Substitutions in a minibinder against a DUF2087 domain-containing protein

An arginine on one of the target's helices offers a binder two kinds of contact: a charged tip for salt bridges and a hydrocarbon stem for packing. The target is a DUF2087 domain-containing protein from Actinomycetes, and its partner here is a two-helix minibinder of 78 residues. Every structure and binding effect below is computed rather than measured.

Target sequence: MTSADAARVVAQFLDADGALHTIPTKRRKQLLVLDHVVQAFELGVVYPEVEVNAVLRRFHPDVAALRRYLVDDGFLTREASRYWRSGGSVALD

Starting binder: QSELEDLLEANFYAINRLQRLIKALRKAGPEGKRIAKKLKPVLKQLQENQAELEEAVEEEEAEEEKEAKKTGLKKKNQ

This is the structural model for those sequences.
């Protein structure tokens, strides 16, 4: 699957504002959506939970669920109330 | 979840891990940059493999939907 093909799959789950109208339950689609969301986090930056929630609120009203998915699948790592990006695709160009 | 889906997920994570390694190697000086350059074709091959796995999983999903139709079960596209 190319980057363009991944973007087309993710778009099926986005509304006009770029928010998720649903979080996919099929694992391959879920991974692509979570990868899309995690791109909003900078590598090498540590976020307090309130800032993580602020970023995620733009994508879905159930912030806690989205945050849990990102942590469970290794896109974010949590230690106490601190989070950092530990996964997701990386642009190399 | 099927075996193909497991492999697709594993390959996805391998791609992401290799991208991070390449990025880190580029910052590790001239030798790191040389090693990173040698890894780019490996990354490209993993990405091609991902496309093939995606097609195989899509074929599985289509067959499952066909069988669900015959039995009256519905499979949601989520």

Each mutant is made from the parent, meaning the best design so far, and is compared with it. All substitutions are in the binder.

1. Problem: Which way does predicted affinity move with K to I at position 75? Solution: Nowhere; it stays about level. K75, on helix 2, lies near the like charge of target K26, whereas isoleucine makes no lasting contact. Binder E9 also loses its packing against target R27. Removing the apparent repulsion brings no net gain, so the parent stays.

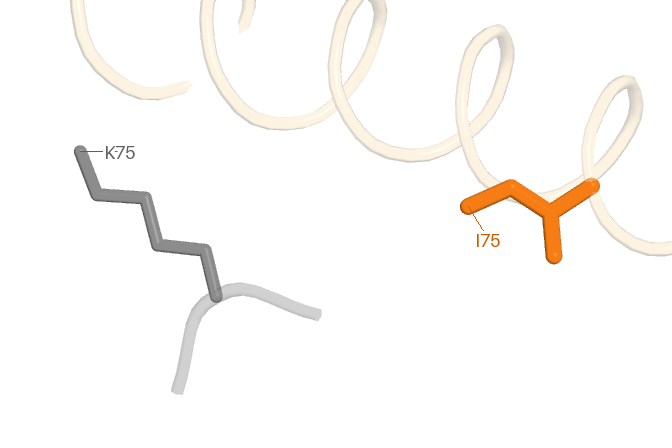
K to I at position 75, with the old binder overlaid on the new pose, the old side chain gray and the new one orange; target residues, blue in the close-ups, are too distant to appear here. Each close-up shows one of several predicted models, with close polar atoms joined by dashes; the discussion ignores those that don't recur across predictions.

2. Problem: Is any binding penalty predicted for Q to L at position 19? Solution: Yes, a penalty. On helix 1, Q19 rests against target S89, V90 and L92 and hydrogen-bonds to the V90 backbone. Leucine cannot make that bond, which may be why the mutant has no reliable modelled placement. Q19 is kept.

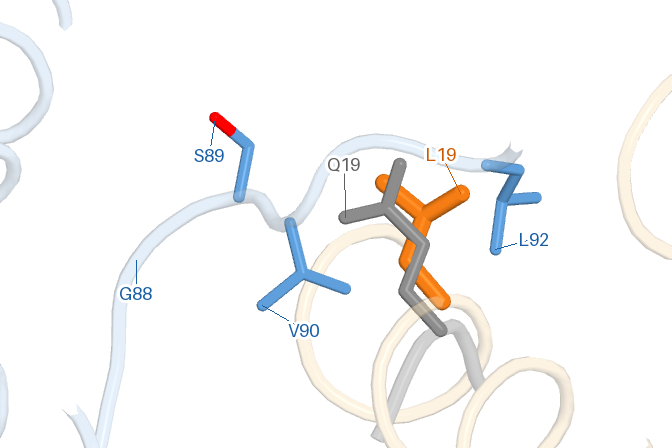
Q to L at position 19, beside target G88, S89, V90 and L92.

3. Problem: Is the mutant with R to Y at position 26 plus E to Q at position 61 expected to bind less well than the parent? Solution: Yes, its predicted binding is weaker. In the parent, R26 on helix 1 hydrogen-bonds to the backbone of target L92, and E61 on helix 2 forms a salt bridge with target R28. The mutant's pose is uncertain and neither substitution can be blamed alone. Both are dropped.

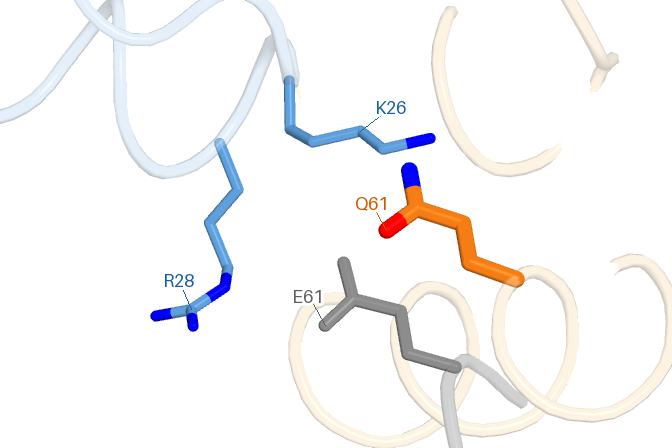
E to Q at position 61, with target K26 and R28.

4. Problem: Does a mutant with K to R at position 23 and E to L at position 58 retain, exceed or fall short of the parent's predicted binding? Solution: It falls short. K23 on helix 1 lies against target V90, while E58 on helix 2 only grazes target R28. Without a dependable pose for the mutant, the contacts leave the loss unexplained. The parent stands.

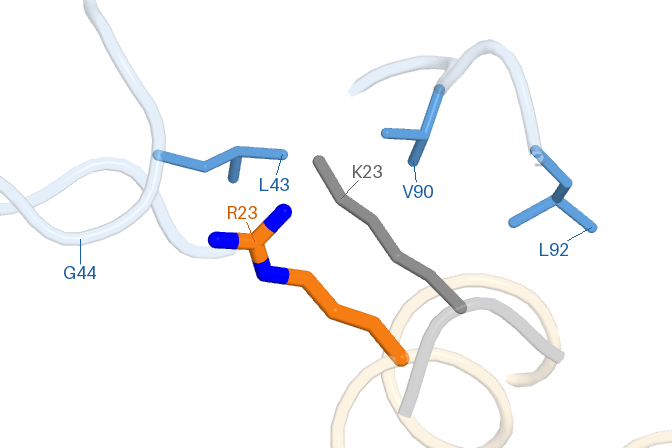
K to R at position 23, with target L43, G44, V90 and L92.

5. Problem: With R to W at position 26 and E to L at position 54, is modelled binding tighter or looser? Solution: Looser. The pair removes the arginine that bonds to the backbone of target L92, and a helix 2 glutamate that touches target M1 and pairs with target R28. Either loss could matter, and no clear binding arrangement emerges. Neither substitution is kept.

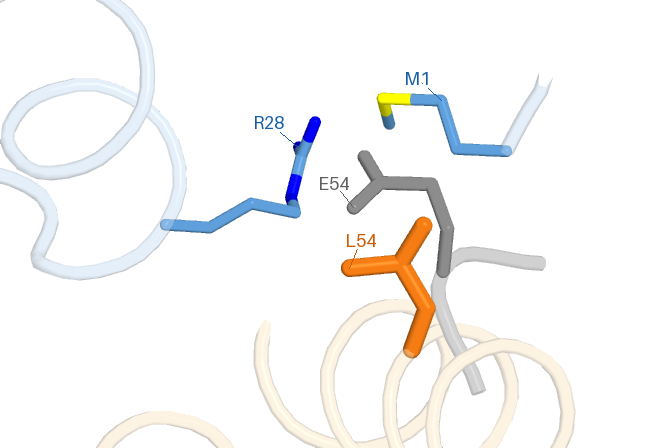
E to L at position 54, with target M1 and R28.

6. Problem: In which direction does computed affinity move with Y to F at position 13? Solution: Upward. Y13 on helix 1 hydrogen-bonds to the backbone of target D73. Phenylalanine, lacking the hydroxyl, settles against target L31 and F75 instead, suggesting that nonpolar packing is worth more here than that bond. This mutant becomes the parent.

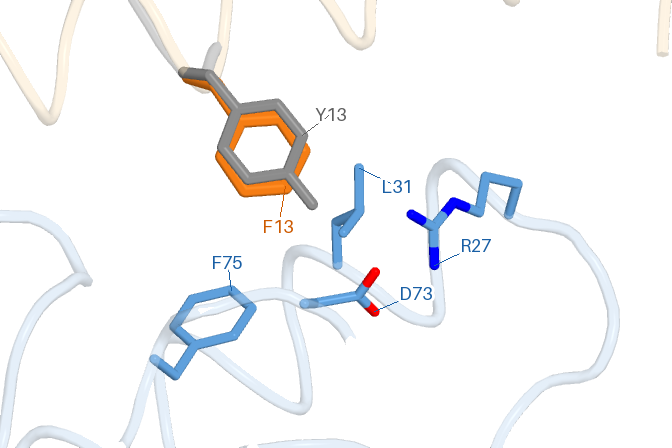
Y to F at position 13, among target R27, L31, D73 and F75.

7. Problem: Is there a predicted penalty for F to V at position 13 together with I to H at position 22? Solution: Yes, a large one. Both sites make hydrophobic contacts from helix 1: F13 with target L31 and F75, and I22 with target L92. One side chain shrinks, the other turns polar, and the mutant cannot be placed with confidence. This pair alone cannot apportion the damage, and the parent stays.

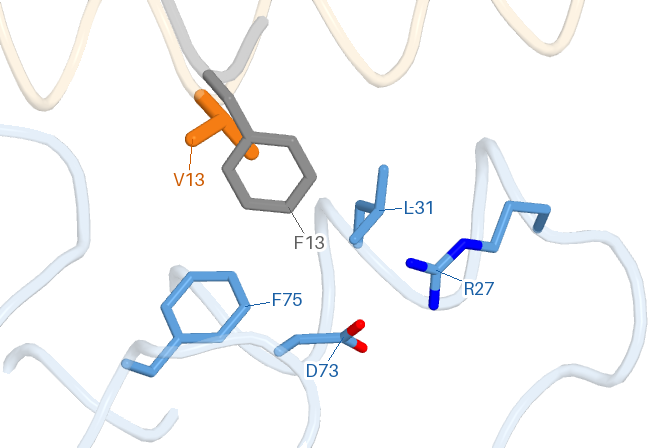
F to V at position 13, overlaid on the parent's pose, with target R27, L31, D73 and F75.

8. Problem: Is F to S at position 13 expected to weaken binding? Solution: Yes, predicted binding is far weaker. Small, polar serine presumably cannot replace the ring against target L31 and F75, and the modelled complex is unreliable. F13 remains.

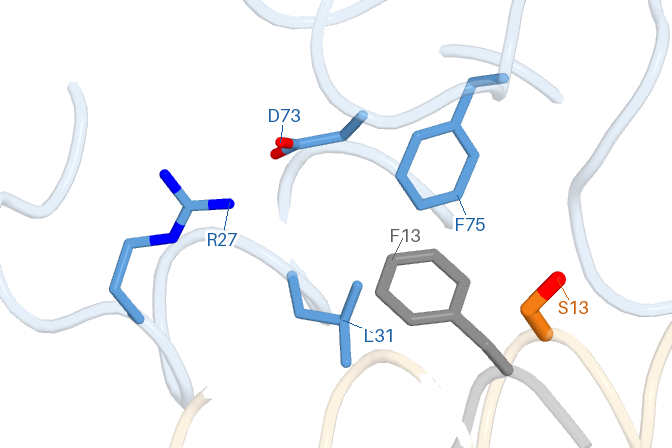
F to S at position 13, with target R27, L31, D73 and F75.

9. Problem: With only F to V at position 13, does predicted binding match, exceed or fall short of the parent's? Solution: It falls far short, so this substitution is harmful even without the change at position 22. No trustworthy pose results. Valine is hydrophobic but short, which suggests that reaching target L31 and F75 takes a larger side chain. The parent is unchanged.

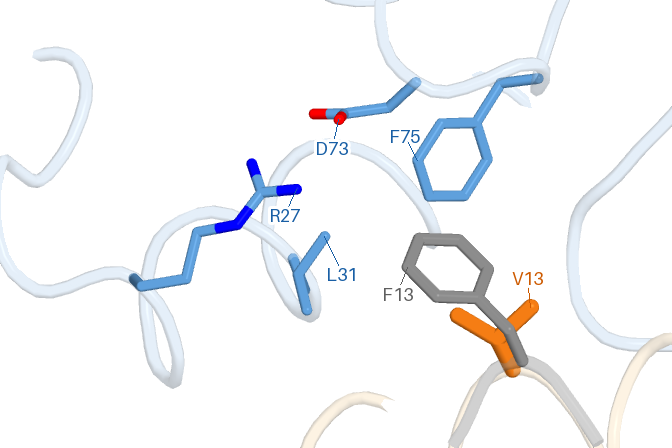
F to V at position 13 alone, laid onto the parent's pose near target R27, L31, D73 and F75.

10. Problem: Does Q to E at position 50 make predicted binding tighter or looser? Solution: Tighter. Q50 on helix 2 hardly reaches target M1, whereas glutamate hydrogen-bonds to its backbone and forms a salt bridge with target R28. Binder E61 switches its bridge from target R28 to K26, and binder E54 stops packing against R28. The added negative charge plausibly suits this basic patch, and E50 is carried forward.

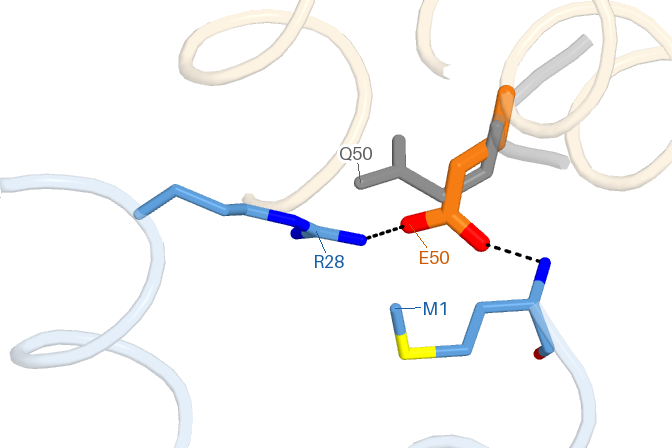
Q to E at position 50, with target M1 and R28.

11. Problem: Where does predicted affinity go with N to Y at position 16? Solution: Sharply downward. N16 on helix 1 sits against target G88 and S89. Tyrosine keeps both contacts and adds packing and a hydrogen bond with target D35, so the contacts do not explain the drop. The tyrosine is discarded.

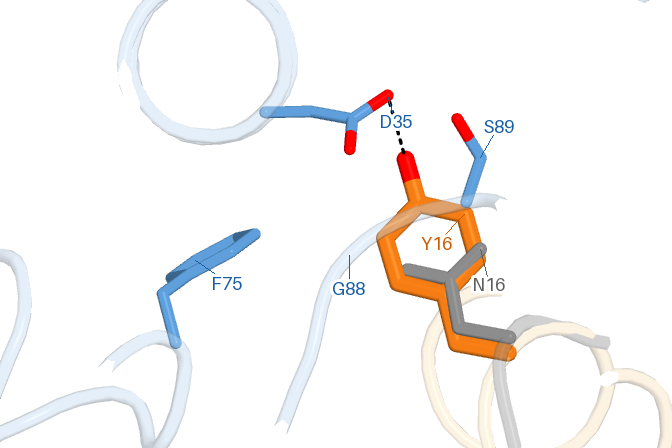
N to Y at position 16, with target D35, F75, G88 and S89.

12. Problem: Does R to S at position 20 carry a computed binding penalty? Solution: None to speak of, and no bonus either. R20 on helix 1 hydrogen-bonds to the backbone of target S86 and lies along S86, G87 and V90. Serine merely brushes V90, and binder E50 loses its bond to target M1. These contacts seem dispensable, but the parent stays.

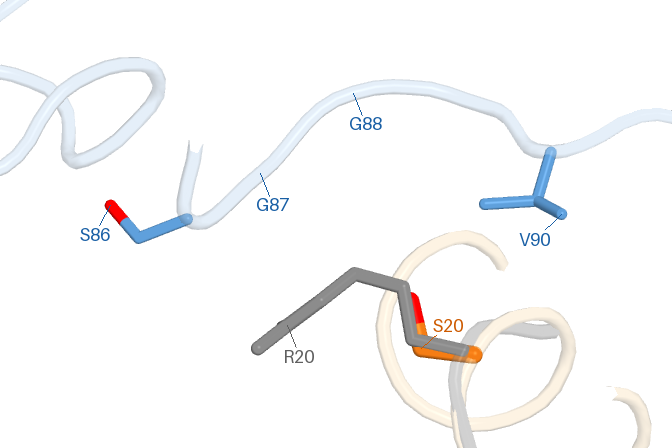
R to S at position 20, with target S86, G87, G88 and V90.

13. Problem: Is the mutant with R to Y at position 20 predicted to bind less well than the parent? Solution: No, comparable binding is expected. Tyrosine trades the arginine's contacts around target S86 for packing against target L43. With three very different side chains faring alike, the position appears tolerant. R20 is retained.

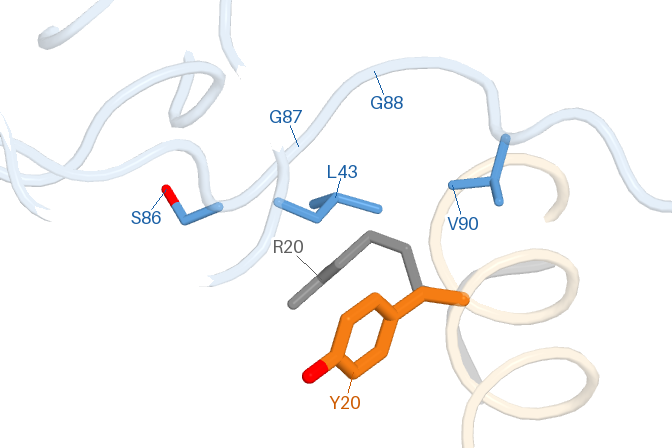
R to Y at position 20, with target L43, S86, G87, G88 and V90.

14. Problem: Does the mutant with Q to E at position 78 retain, exceed or fall short of the parent's modelled binding? Solution: It retains it. This residue ends the binder's terminal loop and has no persistent target contact in either parent or mutant, so the new charge probably has little to act on. The parent stands.

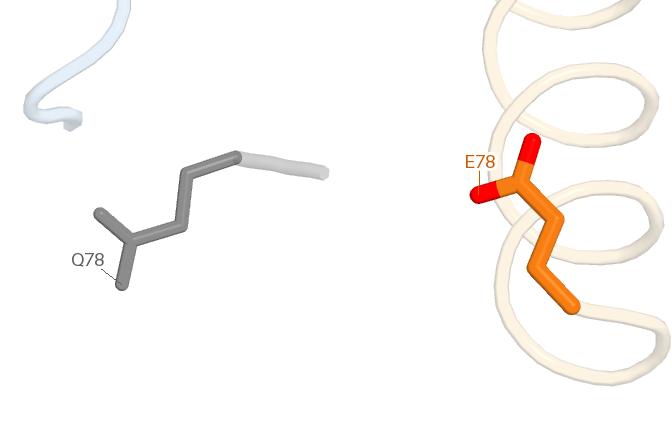
Q to E at position 78, with the old binder overlaid on the new pose and no target residue near enough to draw.

15. Problem: With L to W at position 8, is predicted binding tighter or looser? Solution: Much tighter. L8 on helix 1 contacts only target R28, while tryptophan spans R28, L31 and L32, probably burying more nonpolar surface. Elsewhere, binder V57 gains packing against target R28, and binder E61 moves its bridge back there from target K26. Binder E50 loses its R28 bridge, and binder F13 loses contact with target F75. This mutant is the new parent.

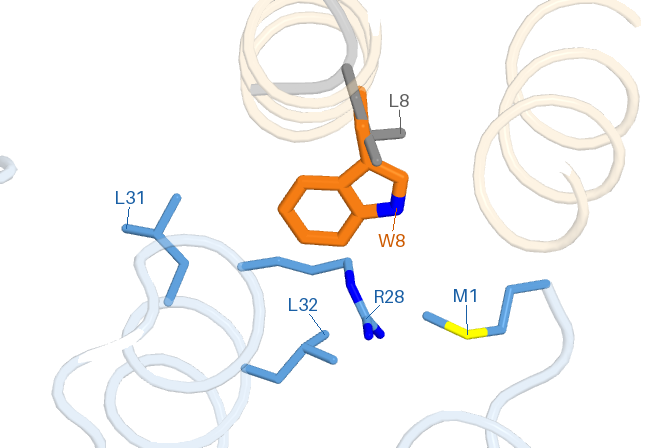
L to W at position 8, with target M1, R28, L31 and L32.

16. Problem: Which way does computed affinity move with F to V at position 12? Solution: Steeply downward. F12 on helix 1 presses against target L31, D35 and F75, while valine holds no stable contact. Binder W8, E9 and V57 also lose packing against target L32, R27 and R28, respectively, so the ring may help seat the wider interface. F12 is kept.

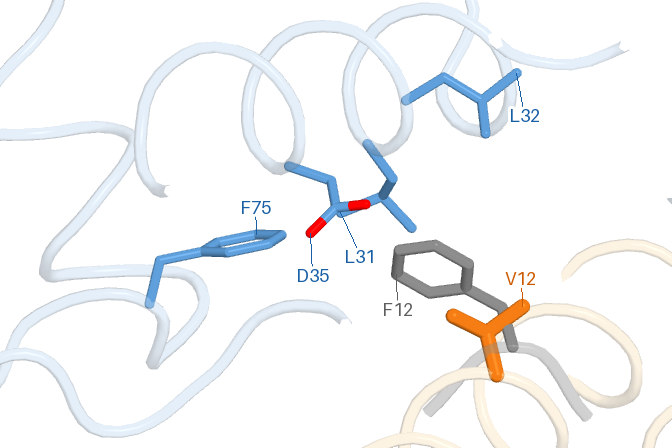
F to V at position 12, with target L31, L32, D35 and F75.

17. Problem: Is a binding penalty predicted for N to R at position 16 plus E to Q at position 50? Solution: None; the prediction is a bonus. Arginine keeps the contact with target G88 and adds a salt bridge to target D35 and a hydrogen bond to target S89. Position 50 touches target M1 as before. Binder E5 and E61 gain bridges to target K26, while binder F12 loses its D35 contact. The new charge pair at D35 is a plausible cause, though neither substitution is tested alone on this parent. Both are kept.

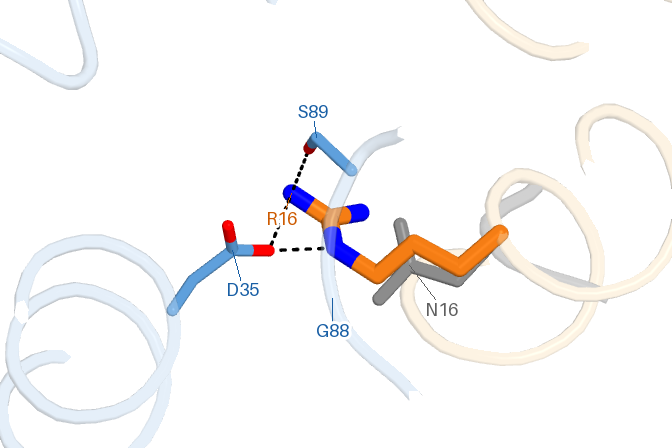
N to R at position 16, with target D35, G88 and S89.

This last mutant is the best design overall, with a confidently modelled interface and far better predicted binding than the start. It carries W8, F13 and R16, with position 50 back at its original glutamine.

Final binder: QSELEDLWEANFFAIRRLQRLIKALRKAGPEGKRIAKKLKPVLKQLQENQAELEEAVEEEEAEEEKEAKKTGLKKKNQ

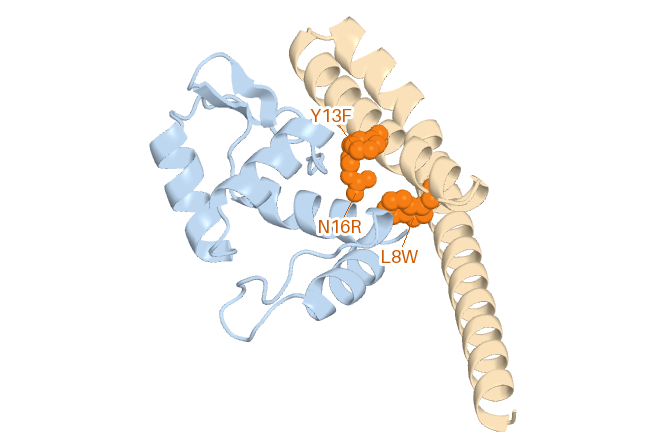
The final complex, with the target pale blue, the binder pale orange and the side chains that differ from the start as orange spheres.

What does this target want from a binder? The predictions favor an aromatic face on helix 1, where W8, F12 and F13 together cover target R28, L31, L32 and F75. Further along that helix, they favor glutamine at position 19, bonding to the backbone of target V90, and, at least alongside binder Q50, arginine at position 16 facing target D35. On helix 2, the favored designs keep E54 and E61 near the basic patch of target K26 and R28, although these glutamates are only ever replaced in double mutants.

Binder positions 20, 75 and 78 tolerate the substitutions tried. The predictions disfavor valine at position 12, valine or serine at 13, leucine at 19 and tyrosine at 16, the last despite its added contacts.